Redesigning a minibinder against adenylate kinase

The target is adenylate kinase from Candidatus Nomurabacteria.

Target sequence: MKISIIGQPGSGKSTLASKISDKFNIPYLQLDRFWFESGGNRLKSGDIEGVEKVRAYMKEKVTSFINDHDSWVSDGTYPRVQSIIVEHTDYVIFLDIPLYRRLFNHLKRTFKSDRHKELTKWDEFKFIYQIIRRTFIKGPKLKQFVLDHPDKIKVFKNYKEIEEYLNTL

Starting minibinder: QSKLEILKQRLKNAKSKRSLFLKKYIKLKKNLKNFSKKGKKAAKKYLKNLKIVLKAYDLLIKELREEIKKEEKKEKAEQ

Here is the predicted structure of the unmutated complex.
Amino acid sequence: MKISIIGQPGSGKSTLASKISDKFNIPYLQLDRFWFESGGNRLKSGDIEGVEKVRAYMKEKVTSFINDHDSWVSDGTYPRVQSIIVEHTDYVIFLDIPLYRRLFNHLKRTFKSDRHKELTKWDEFKFIYQIIRRTFIKGPKLKQFVLDHPDKIKVFKNYKEIEEYLNTL
Amino acid sequence: QSKLEILKQRLKNAKSKRSLFLKKYIKLKKNLKNFSKKGKKAAKKYLKNLKIVLKAYDLLIKELREEIKKEEKKEKAEQ
């Protein structure tokens, strides 16, 4: 059983991936981990050599993981390795969670940490605005991906549907 | 500081931040007719985004109230 989870920031991808990993006792392919290890989070605009290093590292680590495991769950969308993952994925779970829910999830993290005490109210406005802007920029690309793979995709709009689906397995 | 005191402070802060967004929403909505045609379109889009933010804060406040209720019940049972 090979499952890929995609969705916008604040959709709960990593939480769902961990739940599936625990429930079915299958390895968790953490794409974000490989991306941070490669230095992808530190790339500067125009760094062609750095981009190629990140791509090569991601491809190597993802290929090695897929070769070493017959079952897994992954979360994240990384264009450079997306074709490899989709080729070997049995199901793609798309978390199409409403913006207000994704903002709520973000607010929960902010208020559970001490970070909300350090932020000015205008910094908070700017941060919430950036989440809204990311939604409009990234949303159409994720929906087009769903349309391109109709045979593998399972779409969920809320966590109740996800829990009901997981209970059928 | 107790878990209940932490939760109550978080609730107070969430209500305060929601109030700031609500004040901005009300002010912009009252002044909507004063904008140019192009400005009115932008203002309506921003009002829609403010509604989404307010709904997210409503969910946060609801969850914090539920957590406070659970913690109060737990402390009562420990007596």
């Amino acid at each position: 059983m090979k499952i890929s989870i995609i969705g916008q920031p604040g959709s709960g991808k990593s939480t769902l991936a961990s739940k599936i990993s625990d429930k079915f006792n299958i390895p968790y392919l953490q794409l974000d981990r490989f991306w941070f290890e490669s230095g992808g989070n530190r790339l500067k605009s125009g760094d062609i050599e750095g981009v190629e290093k990140v791509r090569a590292y991601m491809k190597e680590k993802v290929t090695s993981f897929i070769n070493d495991h017959d079952s897994w769950v992954s979360d994240g969308t990384y264009p450079r390795v997306q074709s490899i993952i989709v080729e070997h994925t049995d199901y793609v779970i798309f978390l199409d969670i409403p913006l207000y829910r994704r903002l709520f999830n973000h607010l929960k993290r902010t208020f559970k940490s001490d970070r909300h005490k350090e932020l000015t109210k205008w910094d908070e406005f700017k941060f919430i605005y950036q989440i809204i802007r990311r939604t409009f920029i990234k949303g159409p690309k994720l929906k087009q991906f769903v349309l391109d793979h109709p045979d593998k995709i399972k779409v969920f709009k809320n966590y109740k549907e996800i829990e009901e689906y997981l209970n059928t397995l | 500081q107790s878990k209940l005191e932490i939760l109550k402070q978080r609730l107070k802060n969430a209500k305060s931040k929601r109030s700031l967004f609500l004040k901005k929403y009300i002010k912009l909505k009252k002044n909507l007719k004063n904008f140019s045609k192009k400005g009115k379109k932008a203002a309506k889009k921003y009002l829609k985004n403010l509604k989404i933010v307010l709904k997210a804060y409503d969910l946060l406040i609801k969850e914090l109230r539920e957590e406070i209720k659970k913690e109060e019940k737990k402390e009562k049972a420990e007596q």

Every structure and effect described here is a computed prediction, with no binding measurements behind it.

The first design makes the mutation Ala56→Tyr in the binder's second helix, where alanine rests against the target's Leu103 and Phe104. It scores far below the starting sequence and yields no reliable model of the complex. The helices probably sit too close here to admit a large ring.

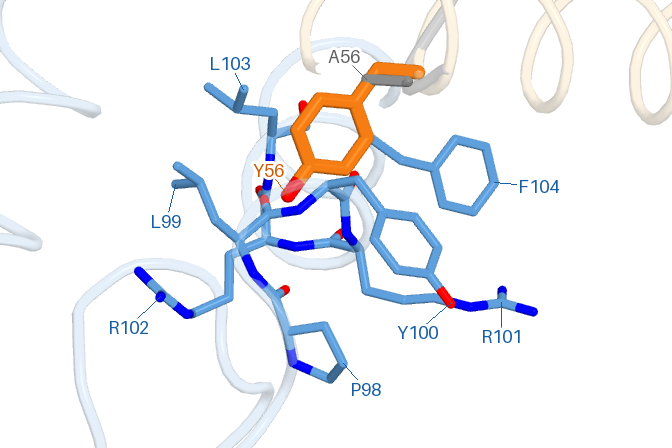
Ala56→Tyr overlaid on the earlier pose near the target's Tyr100, Leu103 and Phe104, with the old side chain gray, the new one orange and target residues blue. These views use one predicted model apiece and draw its polar contacts as dashes; only those that persist from model to model count as bonds in the text.

Next comes Leu64→Phe, farther along that helix, where leucine makes no consistent contact with the target. Predicted affinity increases. The new ring reaches the target's Phe111, plausibly covering greasy surface that leucine could not, and the binder's Glu67 gains a salt bridge to the target's Lys112. This design becomes the parent sequence, the one that further mutations build on and are compared with.

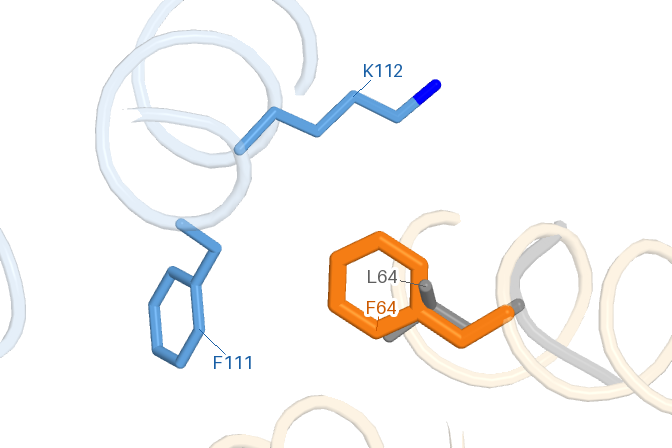
Leu64→Phe with the target's Phe111 and Lys112.

The following design combines Lys17→His, Tyr57→Asn and Glu67→Asp. In the parent sequence, Lys17 on the first helix touches the target's Phe111. On the second, Tyr57 lies against Leu107 and Phe111 and hydrogen-bonds to Glu124, while Glu67 pairs with Lys112. Predicted affinity decreases sharply, and the binder's placement becomes uncertain. All three replacements have less reach, and losing tyrosine's ring and hydroxyl could be costly, but their effects cannot be separated.

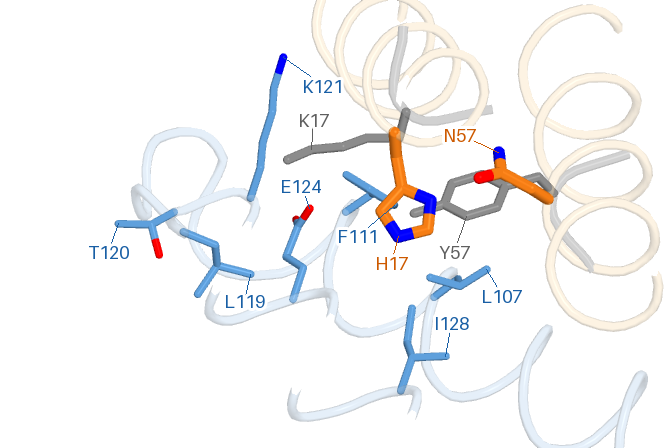
Lys17→His and Tyr57→Asn near the target's Leu107, Phe111 and Glu124.

Another combination brings together Lys17→Met, Ile52→His and Glu63→Trp. Lys17 again starts beside the target's Phe111. In the second helix, Ile52 touches Leu99 and Tyr100, and Glu63 meets Phe104 and forms a salt bridge with Lys108. The design scores above the parent sequence, and all three mutations are carried forward.

Met17 now lies against the target's Lys121, Glu124 and Phe125. His52 keeps isoleucine's neighbors and adds a hydrogen bond to the Tyr100 backbone. Trp63 gives up the salt bridge but spreads across Phe104, Lys108, Phe111 and Lys112, where aromatic rings and the hydrocarbon stems of lysines suit its broad face. Any of these could contribute to the gain.

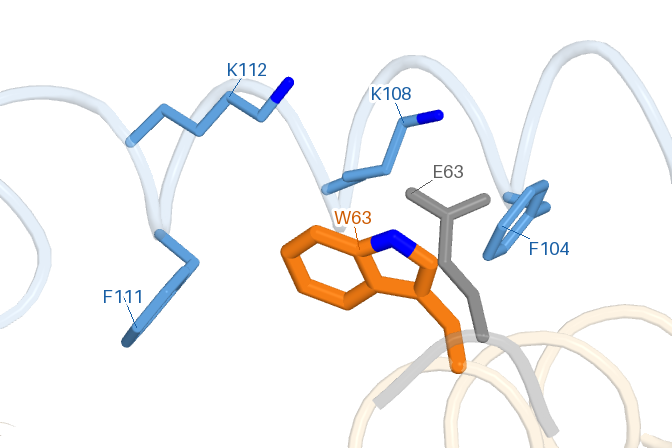
Glu63→Trp among the target's Phe104, Lys108, Phe111 and Lys112.

His52→Phe then replaces the histidine that touches the target's Leu99 and Tyr100 and bonds to the latter's backbone. The result scores far below the parent sequence. Phenylalanine touches both residues, but its ring cannot make the hydrogen bond, which suggests that hydrophobic contact alone is not enough here.

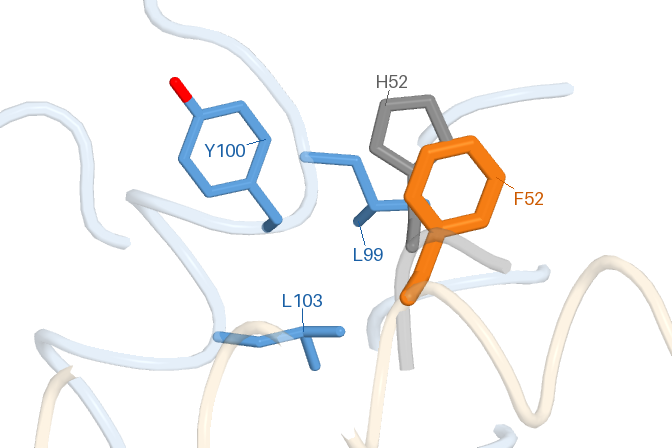
His52→Phe beside the target's Leu99, Tyr100 and Leu103.

Leu60→Ile alters a second-helix residue that sits against the target's Phe104 and Leu107. Predicted affinity is essentially unchanged. Isoleucine keeps both contacts and adds Lys108, while the binder's Ala56 loses touch with Phe104. Either hydrophobic shape seems to fit, and the parent sequence keeps leucine.

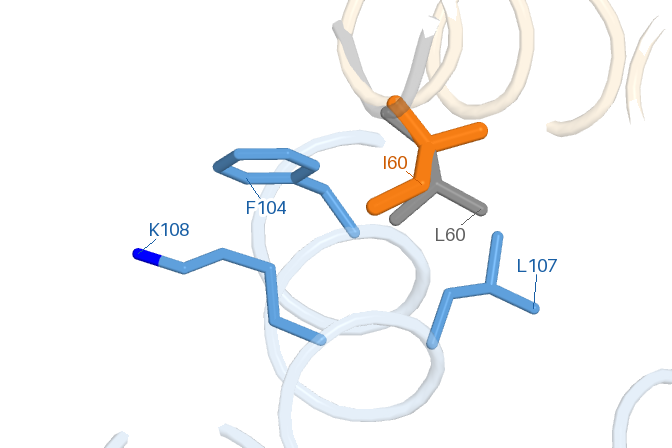
Leu60→Ile with the target's Phe104, Leu107 and Lys108.

On the first helix, Arg10→Leu swaps out an arginine that leans on the target's Phe111. This design scores below the parent sequence. Leucine still touches Phe111 and also reaches His116, so the contacts do not explain the drop. Arginine's length or positive charge may matter, since the target's acidic Glu124 is nearby.

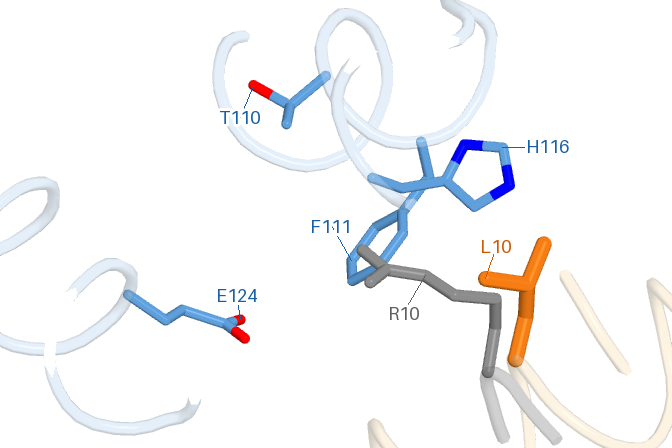
Arg10→Leu near the target's Phe111, His116 and Glu124.

Arg10→Val puts a different side chain in place of the same arginine beside Phe111. Here predicted affinity decreases steeply. Valine touches the same two target residues as leucine did. It also lacks the charge, and its shorter reach and weaker preference for helices may account for the larger loss.

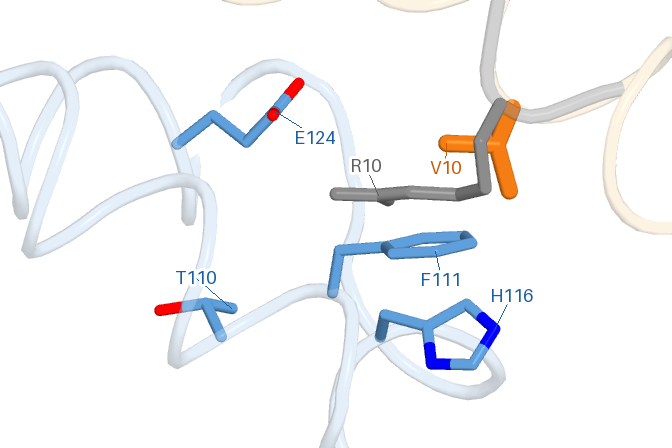
Arg10→Val near the target's Phe111, His116 and Glu124.

His52→Tyr revisits the histidine at the target's Leu99 and Tyr100, with its backbone hydrogen bond. The design scores far below the parent sequence. Tyrosine retains only Leu99. Elsewhere, the binder's Arg10 gains a salt bridge to Asp114, but its Ser16, Met17 and Lys45 each lose a contact. Taken with phenylalanine, this suggests the site needs histidine's compact ring and well-placed nitrogen, which a more distant hydroxyl cannot replace.

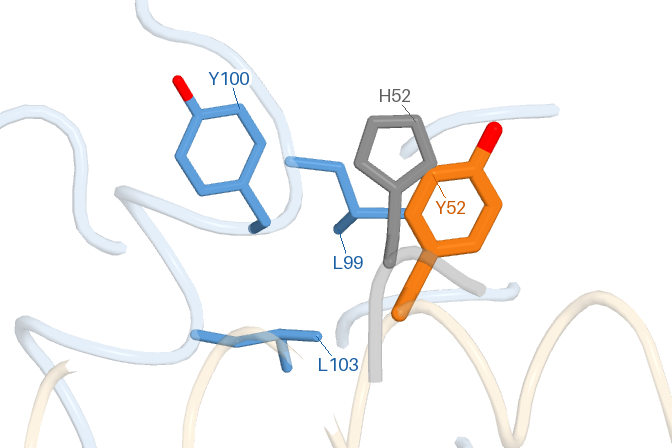
His52→Tyr beside the target's Leu99, Tyr100 and Leu103.

Leu59→Ala shortens a second-helix side chain that touches the target's Tyr100 and Phe104. There is a large decrease in predicted affinity. Alanine reaches only Phe104, and the hydrogen bond from the binder's Tyr57 to Glu124 disappears, although Arg10 again finds Asp114. Leucine probably fills the space between the two aromatic rings and helps seat the helix.

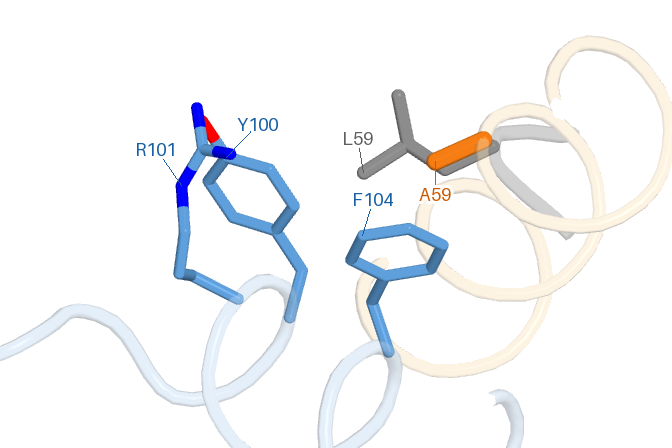
Leu59→Ala with the target's Tyr100, Arg101 and Phe104.

One position along, Leu60→Asn replaces the leucine facing the target's Phe104 and Leu107. It scores below the parent sequence. Both contacts survive, so the likely cause is their chemistry: a polar amide gives up water to sit against greasy side chains that offer no hydrogen bonds in return.

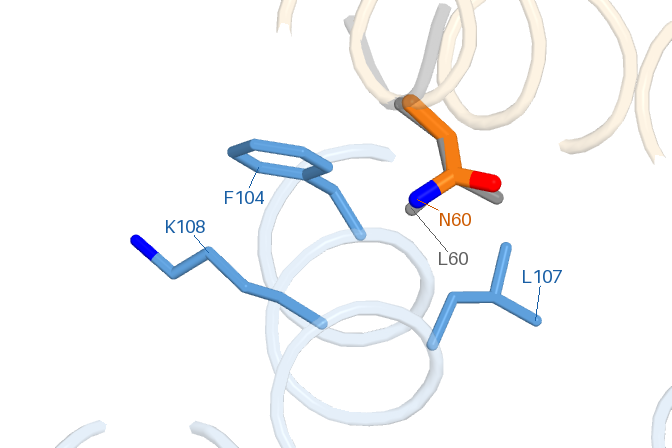
Leu60→Asn with the target's Phe104, Leu107 and Lys108.

Tyr46→Glu changes a second-helix residue with no lasting target contact. Predicted affinity increases, and the mutation joins the parent sequence. Glutamate touches the target's Tyr129 and hydrogen-bonds to it, a natural pairing of carboxylate and hydroxyl. The binder's Phe21 now meets Tyr129 too, so the gain may come from engaging this ring with both residues.

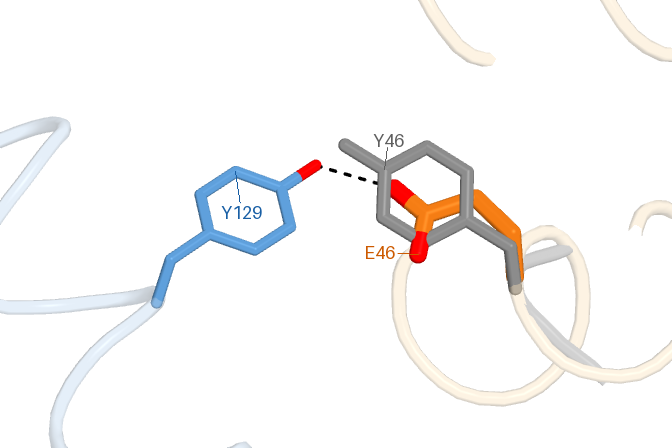
Tyr46→Glu with the target's Tyr129.

Lys55→Arg exchanges one positive side chain for another where the second helix touches the target's Tyr100. The design scores about level with the parent sequence, so lysine stays. Arginine keeps the contact and adds a hydrogen bond to Tyr100, which may be worth little if water can supply the same bond.

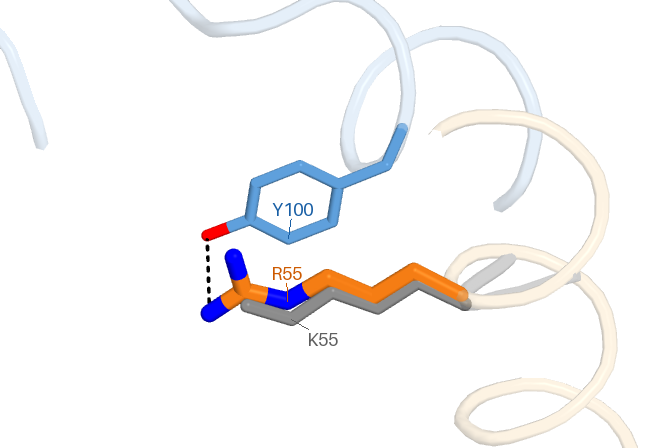
Lys55→Arg with the target's Tyr100.

Leu60→Gln returns to the leucine against the target's Phe104 and Leu107. Predicted affinity decreases. Glutamine keeps only Leu107, and the binder shifts: its Met17 and Leu20 meet the target's Trp122, while Arg10 and Asn13 lose hold of Glu118. As with asparagine, an amide appears poorly suited to this nonpolar patch.

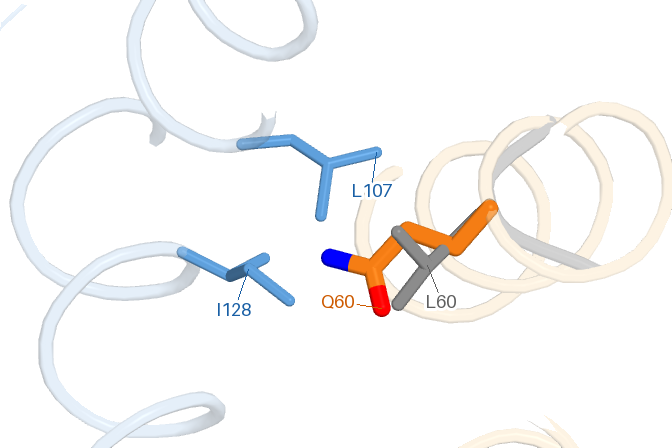
Leu60→Gln near the target's Leu107 and Ile128, with the old binder overlaid on the new pose.

Leu7→Met changes a first-helix residue that touches the target's Phe111. Predicted affinity holds about steady. Methionine makes no consistent contact, while the binder's Leu60 picks up Phe111, perhaps compensating. The parent sequence retains Leu7.

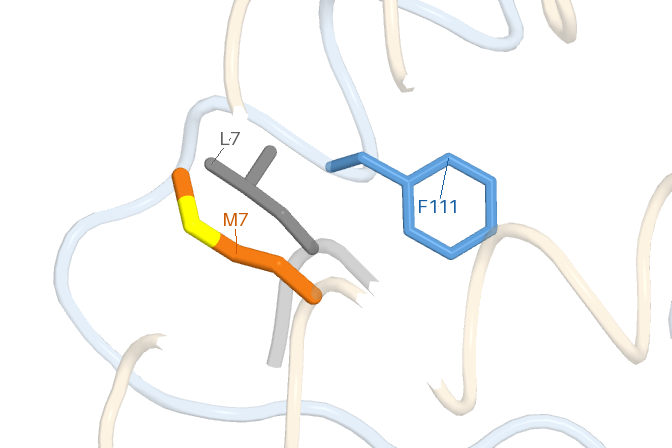
Leu7→Met with the target's Phe111.

The best design overall carries Lys17→Met, Tyr46→Glu, Ile52→His, Glu63→Trp and Leu64→Phe. It scores far above the starting sequence, and its interface is predicted with confidence.

Final minibinder: QSKLEILKQRLKNAKSMRSLFLKKYIKLKKNLKNFSKKGKKAAKKELKNLKHVLKAYDLLIKWFREEIKKEEKKEKAEQ

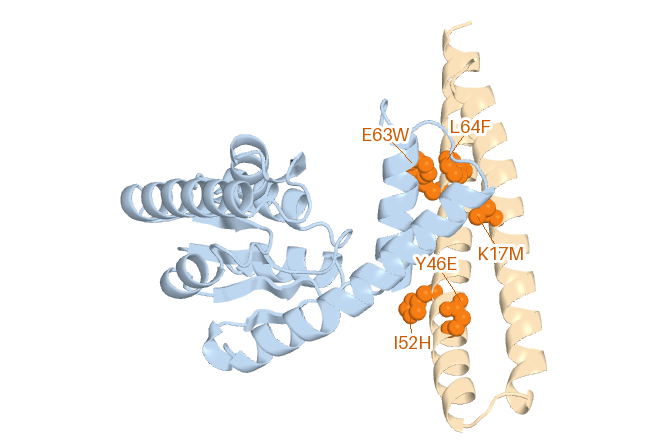
The final complex, with the target pale blue, the binder pale orange and side chains that differ from the start shown as orange spheres.

For this target, the predictions favor hydrophobic coverage of the helical face running from Tyr100 through Phe104 and Leu107 to Phe111. On the binder, that means a small residue at 56, leucine's bulk at 59, leucine or isoleucine at 60 and phenylalanine at 64. Trp63 and Met17 fit this picture, though they were tested only as part of a group. Phe21 and Val53 cover the target's Ile128, and Tyr57 links Leu107 to Glu124, but none of these three binder residues was changed alone.

The predictions also favor specific polar side chains: histidine at 52 for the target's Tyr100 backbone, glutamate at 46 for Tyr129, and arginine at 10 near Phe111 and Glu118. Position 55 accepts lysine or arginine, and position 7 leucine or methionine. They argue against tyrosine at 56, larger aromatic rings at 52, alanine at 59, amides at 60 and short hydrophobic side chains at 10.